The surface we were covering was a mostly helical patch of ClpS, the ATP-dependent Clp protease adaptor protein from Prosthecobacter, where nonpolar side chains lie among charged and polar ones. Our binder, a miniprotein of 83 residues, met it with its second and third helices. All the structures and binding effects I'll describe were computed, so experiments might tell a different story.

Here is the target sequence: MTGSFHGPPQASATPVLPGRPRTAPAEPSLQPDLEPPYHVILHDDDEHTHRYVVNMMMQIFGYDASKGFQIACEVNESGRAIVVTCHKELAEFRVEQIHKYVDELPAANEPGPMKASMEPVE

And here is the binder we started from: MREILEELKRLVEEHPERFENFRFMVKELERHFDTNPDIVLEMLEIYLEEMESDPDFSADPVEREFKSLIKSLVEYFRRKRRR

A model of the two together, with the target as the first chain:
């Protein structure tokens, strides 16, 4: 199964399998079906700029400026945006990172962190 | 200044793989050009900073023209904002 793990899974699921009799087993995927992935959701407020969102997306998720700005626009226009989809434990960590993120702006009236949540992919 | 927007659109259309990362930017620029200049300025400054941080971007005459057009828009919207 390792051989078909060229994509990005969670990191490590497969399919099947080719010339290796050796084989074992087409090893079933690790248990992704038993535990659904979660969307991490960023929620709009009127206190944060697009630049704040871009900087946060780059710092937490390693996204480039284009991706960060797309998310900022979607949050502003739709009230919320999915920023990443991942397994539950990692999603919980990402929500916590967003809630602890502080931009290093020199502004005297720096707003508190933005709000995030998570929901299972159905 | 719409003339500069149209030239940006032309460059992206003529060189789609070279400017793939800017297609979203040009679309949003056109969408907000007349209605939300503050968002336009924020976007342009973010993308200009990214272009200036890449030492390879300005080696190509087409990329230099694209960057120069973006700089002109940034200066325009900065002046408009101060008034």
């Amino acid at each position: 199964m390792t051989g078909s793990f060229h994509g990005p899974p969670q990191a490590s699921a497969t399919p099947v399998l080719p010339g290796r009799p050796r084989t074992a087993p087409a090893e079933p995927s690790l248990q992704p079906d038993l535990e659904p992935p979660y969307h991490v959701i960023l929620h709009d407020d009127d206190e944060h700029t697009h630049r704040y969102v871009v900087n946060m997306m780059m710092q937490i998720f390693g996204y480039d400026a284009s991706k960060g700005f797309q998310i900022a626009c979607e949050v502003n226009e739709s009230g919320r945006a999915i920023v990443v989809t991942c397994h539950k434990e990692l999603a919980e960590f990402r929500v916590e990172q967003i809630h602890k993120y502080v931009d290093e702006l020199p502004a005297a009236n720096e707003p508190g962190p933005m709000k995030a949540s998570m929901e299972p992919v159905e | 200044m719409r003339e500069i927007l149209e030239e940006l659109k032309r460059l992206v259309e003529e060189h789609p793989e070279r400017f793939e990362n800017f297609r979203f930017m040009v679309k949003e620029l056109e969408r907000h050009f007349d209605t939300n200049p503050d968002i336009v300025l924020e976007m342009l400054e973010i993308y200009l900073e990214e272009m200036e941080s890449d030492p390879d971007f300005s080696a190509d005459p087409v990329e230099r023209e694209f960057k120069s057009l973006i700089k002109s828009l940034v200066e325009y919207f900065r002046r408009k904002r101060r008034r």

That sequence was the first working design. Each mutant was built on the working design and compared with it, and mutated positions always belong to the binder.

We began with E to Q at position 42 and E to D at position 50, both on the third helix. E42 had rested against the target's H50, and E50 against its A65, near the like-charged D64. The predicted consequence was that binding held about steady. The mutant could not be placed reliably, so I can't say what the new side chains touched, and we kept the working design.

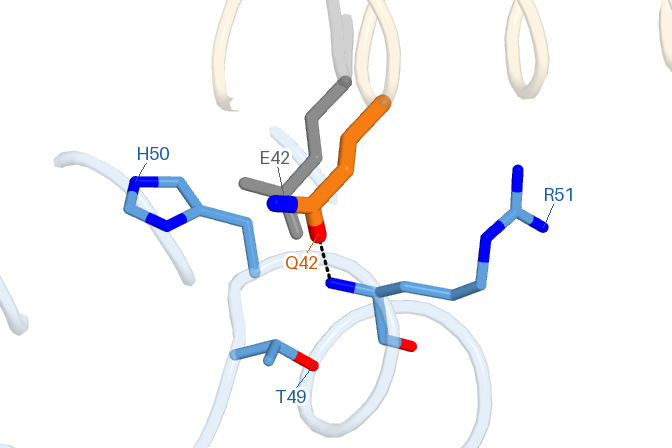
E to Q at position 42 near the target's T49, H50 and R51, with the old side chain gray, the new one orange and target residues blue. Dashes in these pictures mark polar contacts in a single prediction; some don't hold up in repeat predictions, and the text doesn't count them.

Next came F to H at position 24, on the second helix, where the ring had lain across the target's F69, Q70 and C73. This made the binder less sticky in the model. No dependable pose emerged, but histidine is smaller and more polar, and probably suited that largely greasy spot less well.

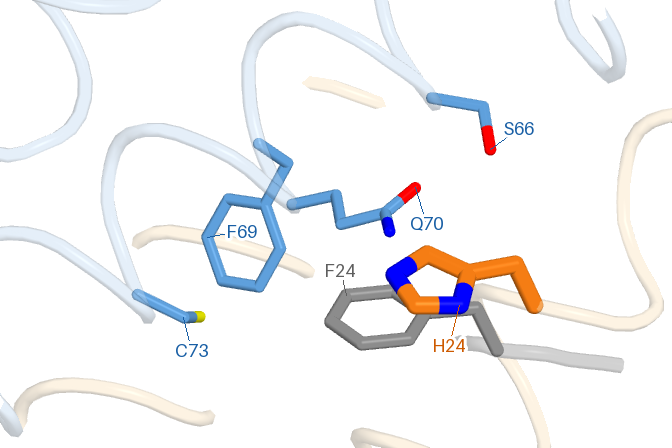
F to H at position 24, beside the target's F69, Q70 and C73.

We then paired F to A at position 24, over the same spot, with E to Q at position 49, on the third helix, where the glutamate had formed a salt bridge with the target's R51. Predicted affinity stood below the working design's. The pose was uncertain, and losing the ring, the charge or both could have been responsible.

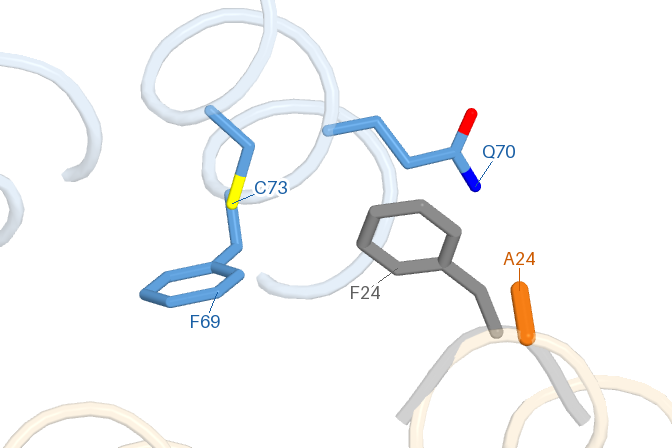
F to A at position 24, overlaid on the working design's pose by the target's F69, Q70 and C73.

Another mutant combined I to E at position 46 with E to D at position 49, the partner of the target's R51. I46, on the third helix, had nestled among the target's R51, V54 and F69. In a word, the prediction was worse. Without a trustworthy pose I can only infer that a charge was unwelcome beside valine and phenylalanine, since burying a carboxylate strips away its water.

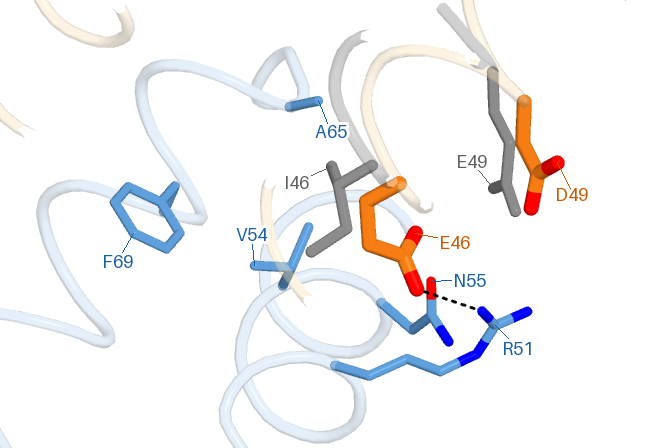
I to E at position 46 and E to D at position 49, near the target's R51, V54 and F69.

Then we tried F to A at position 24 with M to E at position 43, on the third helix. Both old side chains had touched the target's F69. This was a weaker predicted hit than the working design, with no settled placement. It probably left F69 poorly covered, though I couldn't divide the blame.

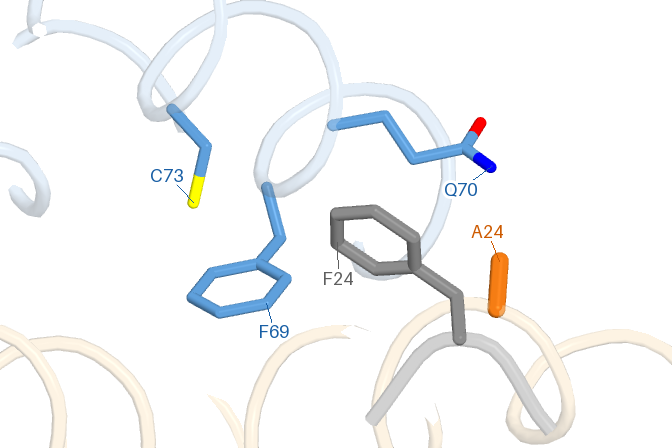
F to A at position 24, with the target's F69, Q70 and C73.

We moved to I to D at position 46 and Y to L at position 47. The isoleucine had contacted the target's R51, V54 and F69, while the tyrosine lay against its S66 and made a hydrogen bond to it. After these mutations, computed affinity was lower and the pose unclear. Again an acid had replaced a nonpolar contact, and leucine also had no hydroxyl to offer S66.

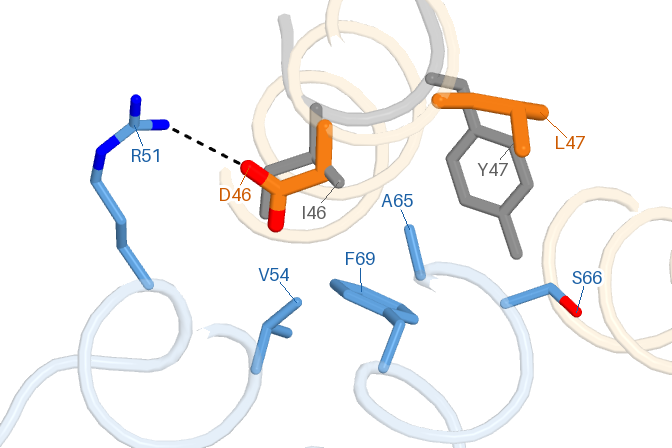
I to D at position 46 and Y to L at position 47, near the target's R51, V54, S66 and F69.

Next was E to D at position 49 alone, shortening the side chain that paired with the target's R51. Here the model reported that binding roughly held, and the working design stayed. Keeping the charge may have been enough, though the pose was too uncertain to confirm a salt bridge.

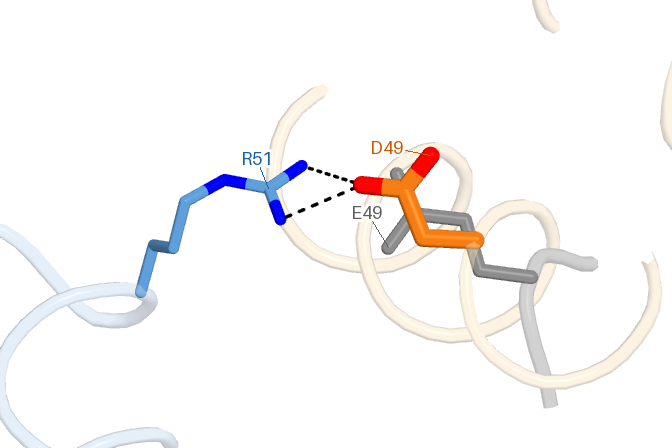
E to D at position 49, beside the target's R51.

On the second helix we made R to K at position 31, where arginine had formed a salt bridge with the target's E77. The binder came out about as sticky as before in the prediction. Lysine made the same bridge, suggesting that either positive group would serve. We stayed with arginine.

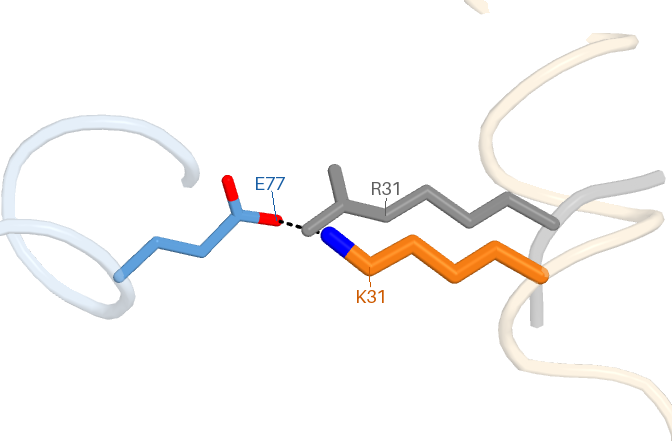
R to K at position 31, beside the target's E77.

Then came M to A at position 43, where methionine had leaned on the target's F69. Predicted affinity stood above the working design's, so this mutant took its place. Alanine still touched F69, and the binder's E28 gained contact with the target's F69 and C73. Meanwhile the binder's I46 lost touch with F69, and its Y47 lost the hydrogen bond to S66. I suspect the smaller side chain let the helices settle differently around the target's ring.

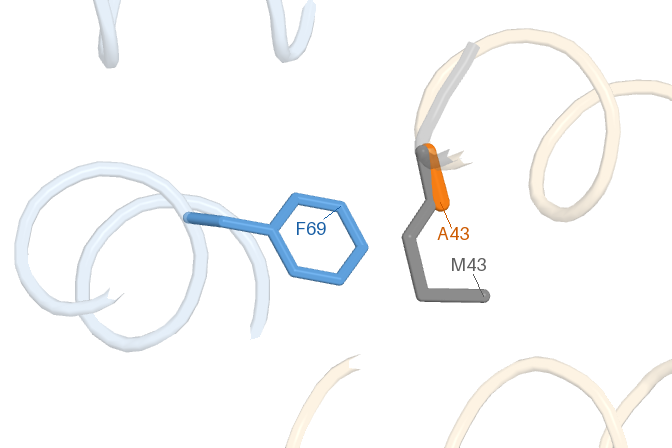
M to A at position 43, next to the target's F69.

On that background we tried E to Y at position 45 and Y to L at position 47. E45, on the third helix, had only grazed the target's R51, while Y47 now rested on its S66 and F69. My summary of the prediction would be much worse. No reliable pose was found. Both mutants with leucine at 47 had lost ground, hinting that tyrosine mattered, but neither tested it alone.

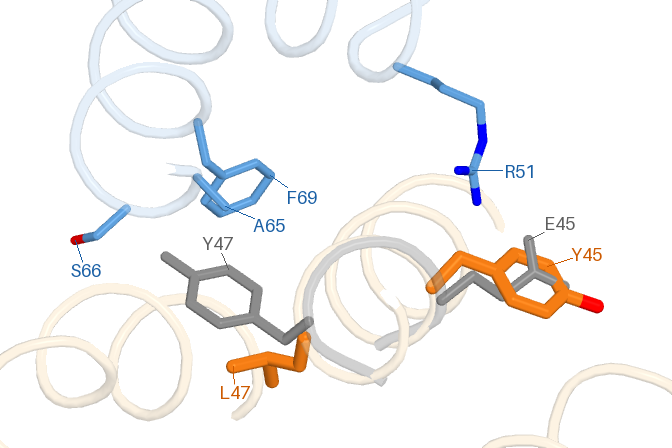
E to Y at position 45 and Y to L at position 47, overlaid on the working design's pose by the target's R51, S66 and F69.

We followed with E to R at position 28, on the second helix, and Y to W at position 47. E28 had touched the target's F69 and C73, close to the like-charged E77, and Y47 had covered S66 and F69. This was a far weaker hit in the model, and its placement was doubtful. Arginine might have been expected to suit E77, but either larger side chain could have crowded F69.

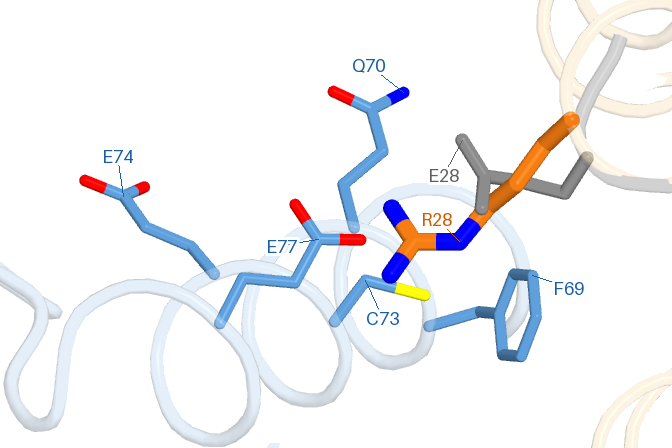
E to R at position 28, overlaid on the working design's pose by the target's F69, C73 and E77.

Next we combined E to P at position 28 with I to T at position 46. The glutamate had lain on the target's F69 and C73, the isoleucine on its R51 and V54. Afterward, predicted affinity was much lower, with no clear pose. Proline may have disrupted the second helix, and threonine offered less nonpolar surface.

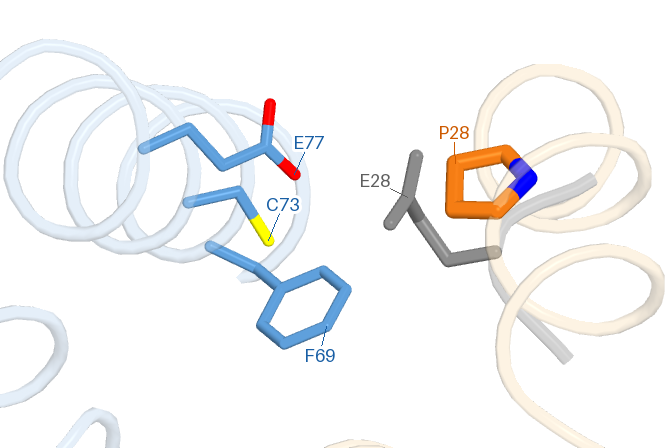
E to P at position 28, overlaid on the working design's pose by the target's F69, C73 and E77.

Then we made F to L at position 24 and E to S at position 28. Both old residues had contacted the target's F69 and C73, and F24 also reached Q70. The computed consequence was that binding worsened sharply. The model couldn't place this mutant with confidence, but shrinking both side chains plausibly uncovered that patch, even though leucine is hydrophobic.

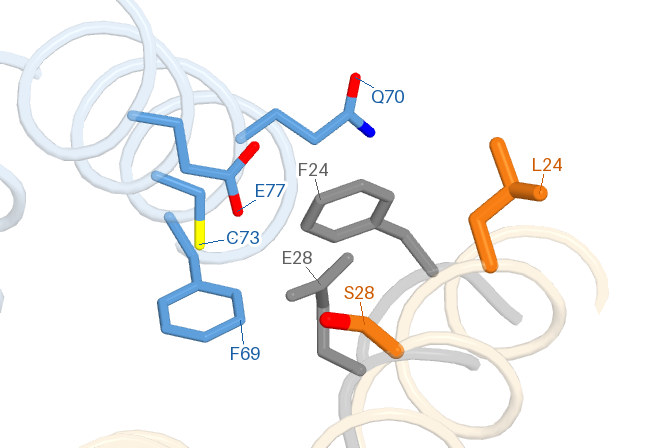
F to L at position 24 and E to S at position 28, overlaid on the working design's pose by the target's F69, Q70 and C73.

Another mutant joined I to F at position 39, on the third helix, to E to D at position 49. I39 had just brushed the target's H50, and E49 had paired with its R51. These mutations made the binder far stickier in the prediction, and both entered the working design. The new ring reached the target's H50, F69 and C73, and aspartate kept the salt bridge. The binder's M25 also gained F69, while its E28 lost C73. Since aspartate alone had been neutral on the earlier background, the ring filling spare space is the likelier explanation, though it was never tested separately.

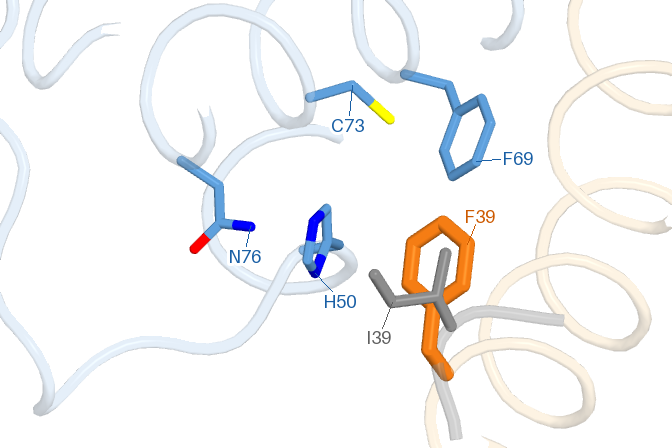
I to F at position 39, among the target's H50, F69 and C73.

We then tried E to A at position 50 and R to Q at position 83. E50 had rested on the target's A65, while R83, at the binder's tail, had no lasting target contact. Predicted affinity stood above the working design's, and we carried both forward. Alanine hardly reached A65, and glutamine stayed free of the target. Removing an acid that had started out near the target's D64 may have helped, but the contacts don't explain the gain.

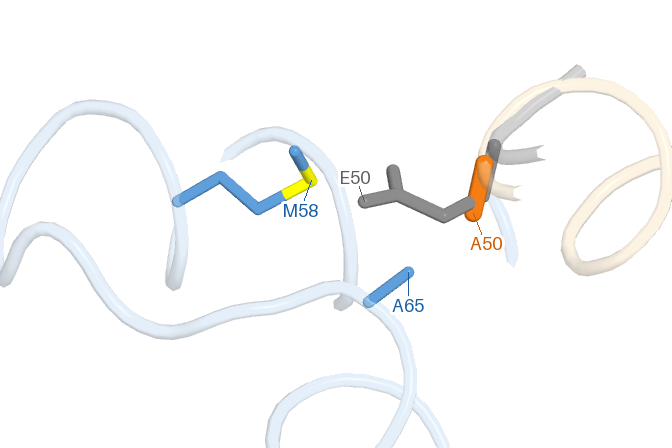
E to A at position 50, near the target's M58 and A65.

We also made S to A at position 53 and S to E at position 72, on the third and fourth helices, where neither serine had steadily touched the target. In a word, the prediction was neutral. The replacements made no regular contact either, which probably explains it, and we left them out.

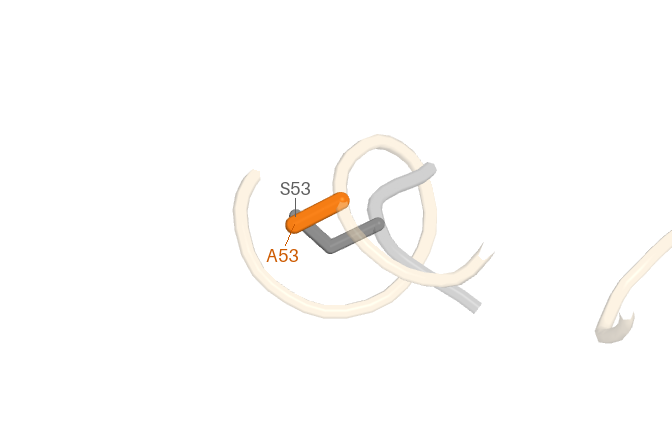
S to A at position 53, with no target residue close enough to draw.

The best design therefore carried F39, A43, D49, A50 and Q83. Its predicted binding was far better than at the start, and its interface was modelled with confidence.

Here is its sequence: MREILEELKRLVEEHPERFENFRFMVKELERHFDTNPDFVLEALEIYLDAMESDPDFSADPVEREFKSLIKSLVEYFRRKRRQ

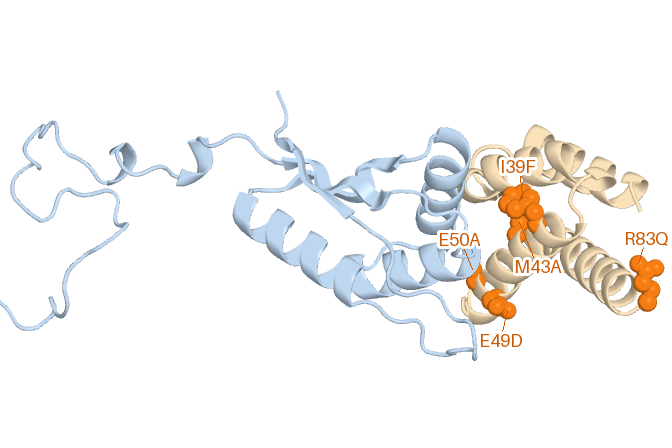
The whole final complex, with the target pale blue, the binder pale orange and the side chains that differ from the start as orange spheres.

So what did this target want? Above all, the predictions favored close, largely nonpolar cover around its F69 and C73. On the binder, that meant phenylalanines at 24 and 39, a small alanine at 43, isoleucine at 46 and tyrosine at 47, with M25 and E28 also touching F69. Around that center, they supported an acid at 49 facing the target's R51 and arginine or lysine at 31 facing its E77. In the final model, the binder's N21 also made a hydrogen bond involving backbone with the target's S66, as did E42 and E45 around the target's H50 and R51.

The predictions argued against smaller or more polar residues at binder position 24, acidic or polar ones at 46, and proline within the second helix. Every mutant that replaced the binder's E28 or Y47 also fared worse. Apart from histidine at 24, though, all those mutations came in pairs, so I would take them as cautions rather than rules for single positions.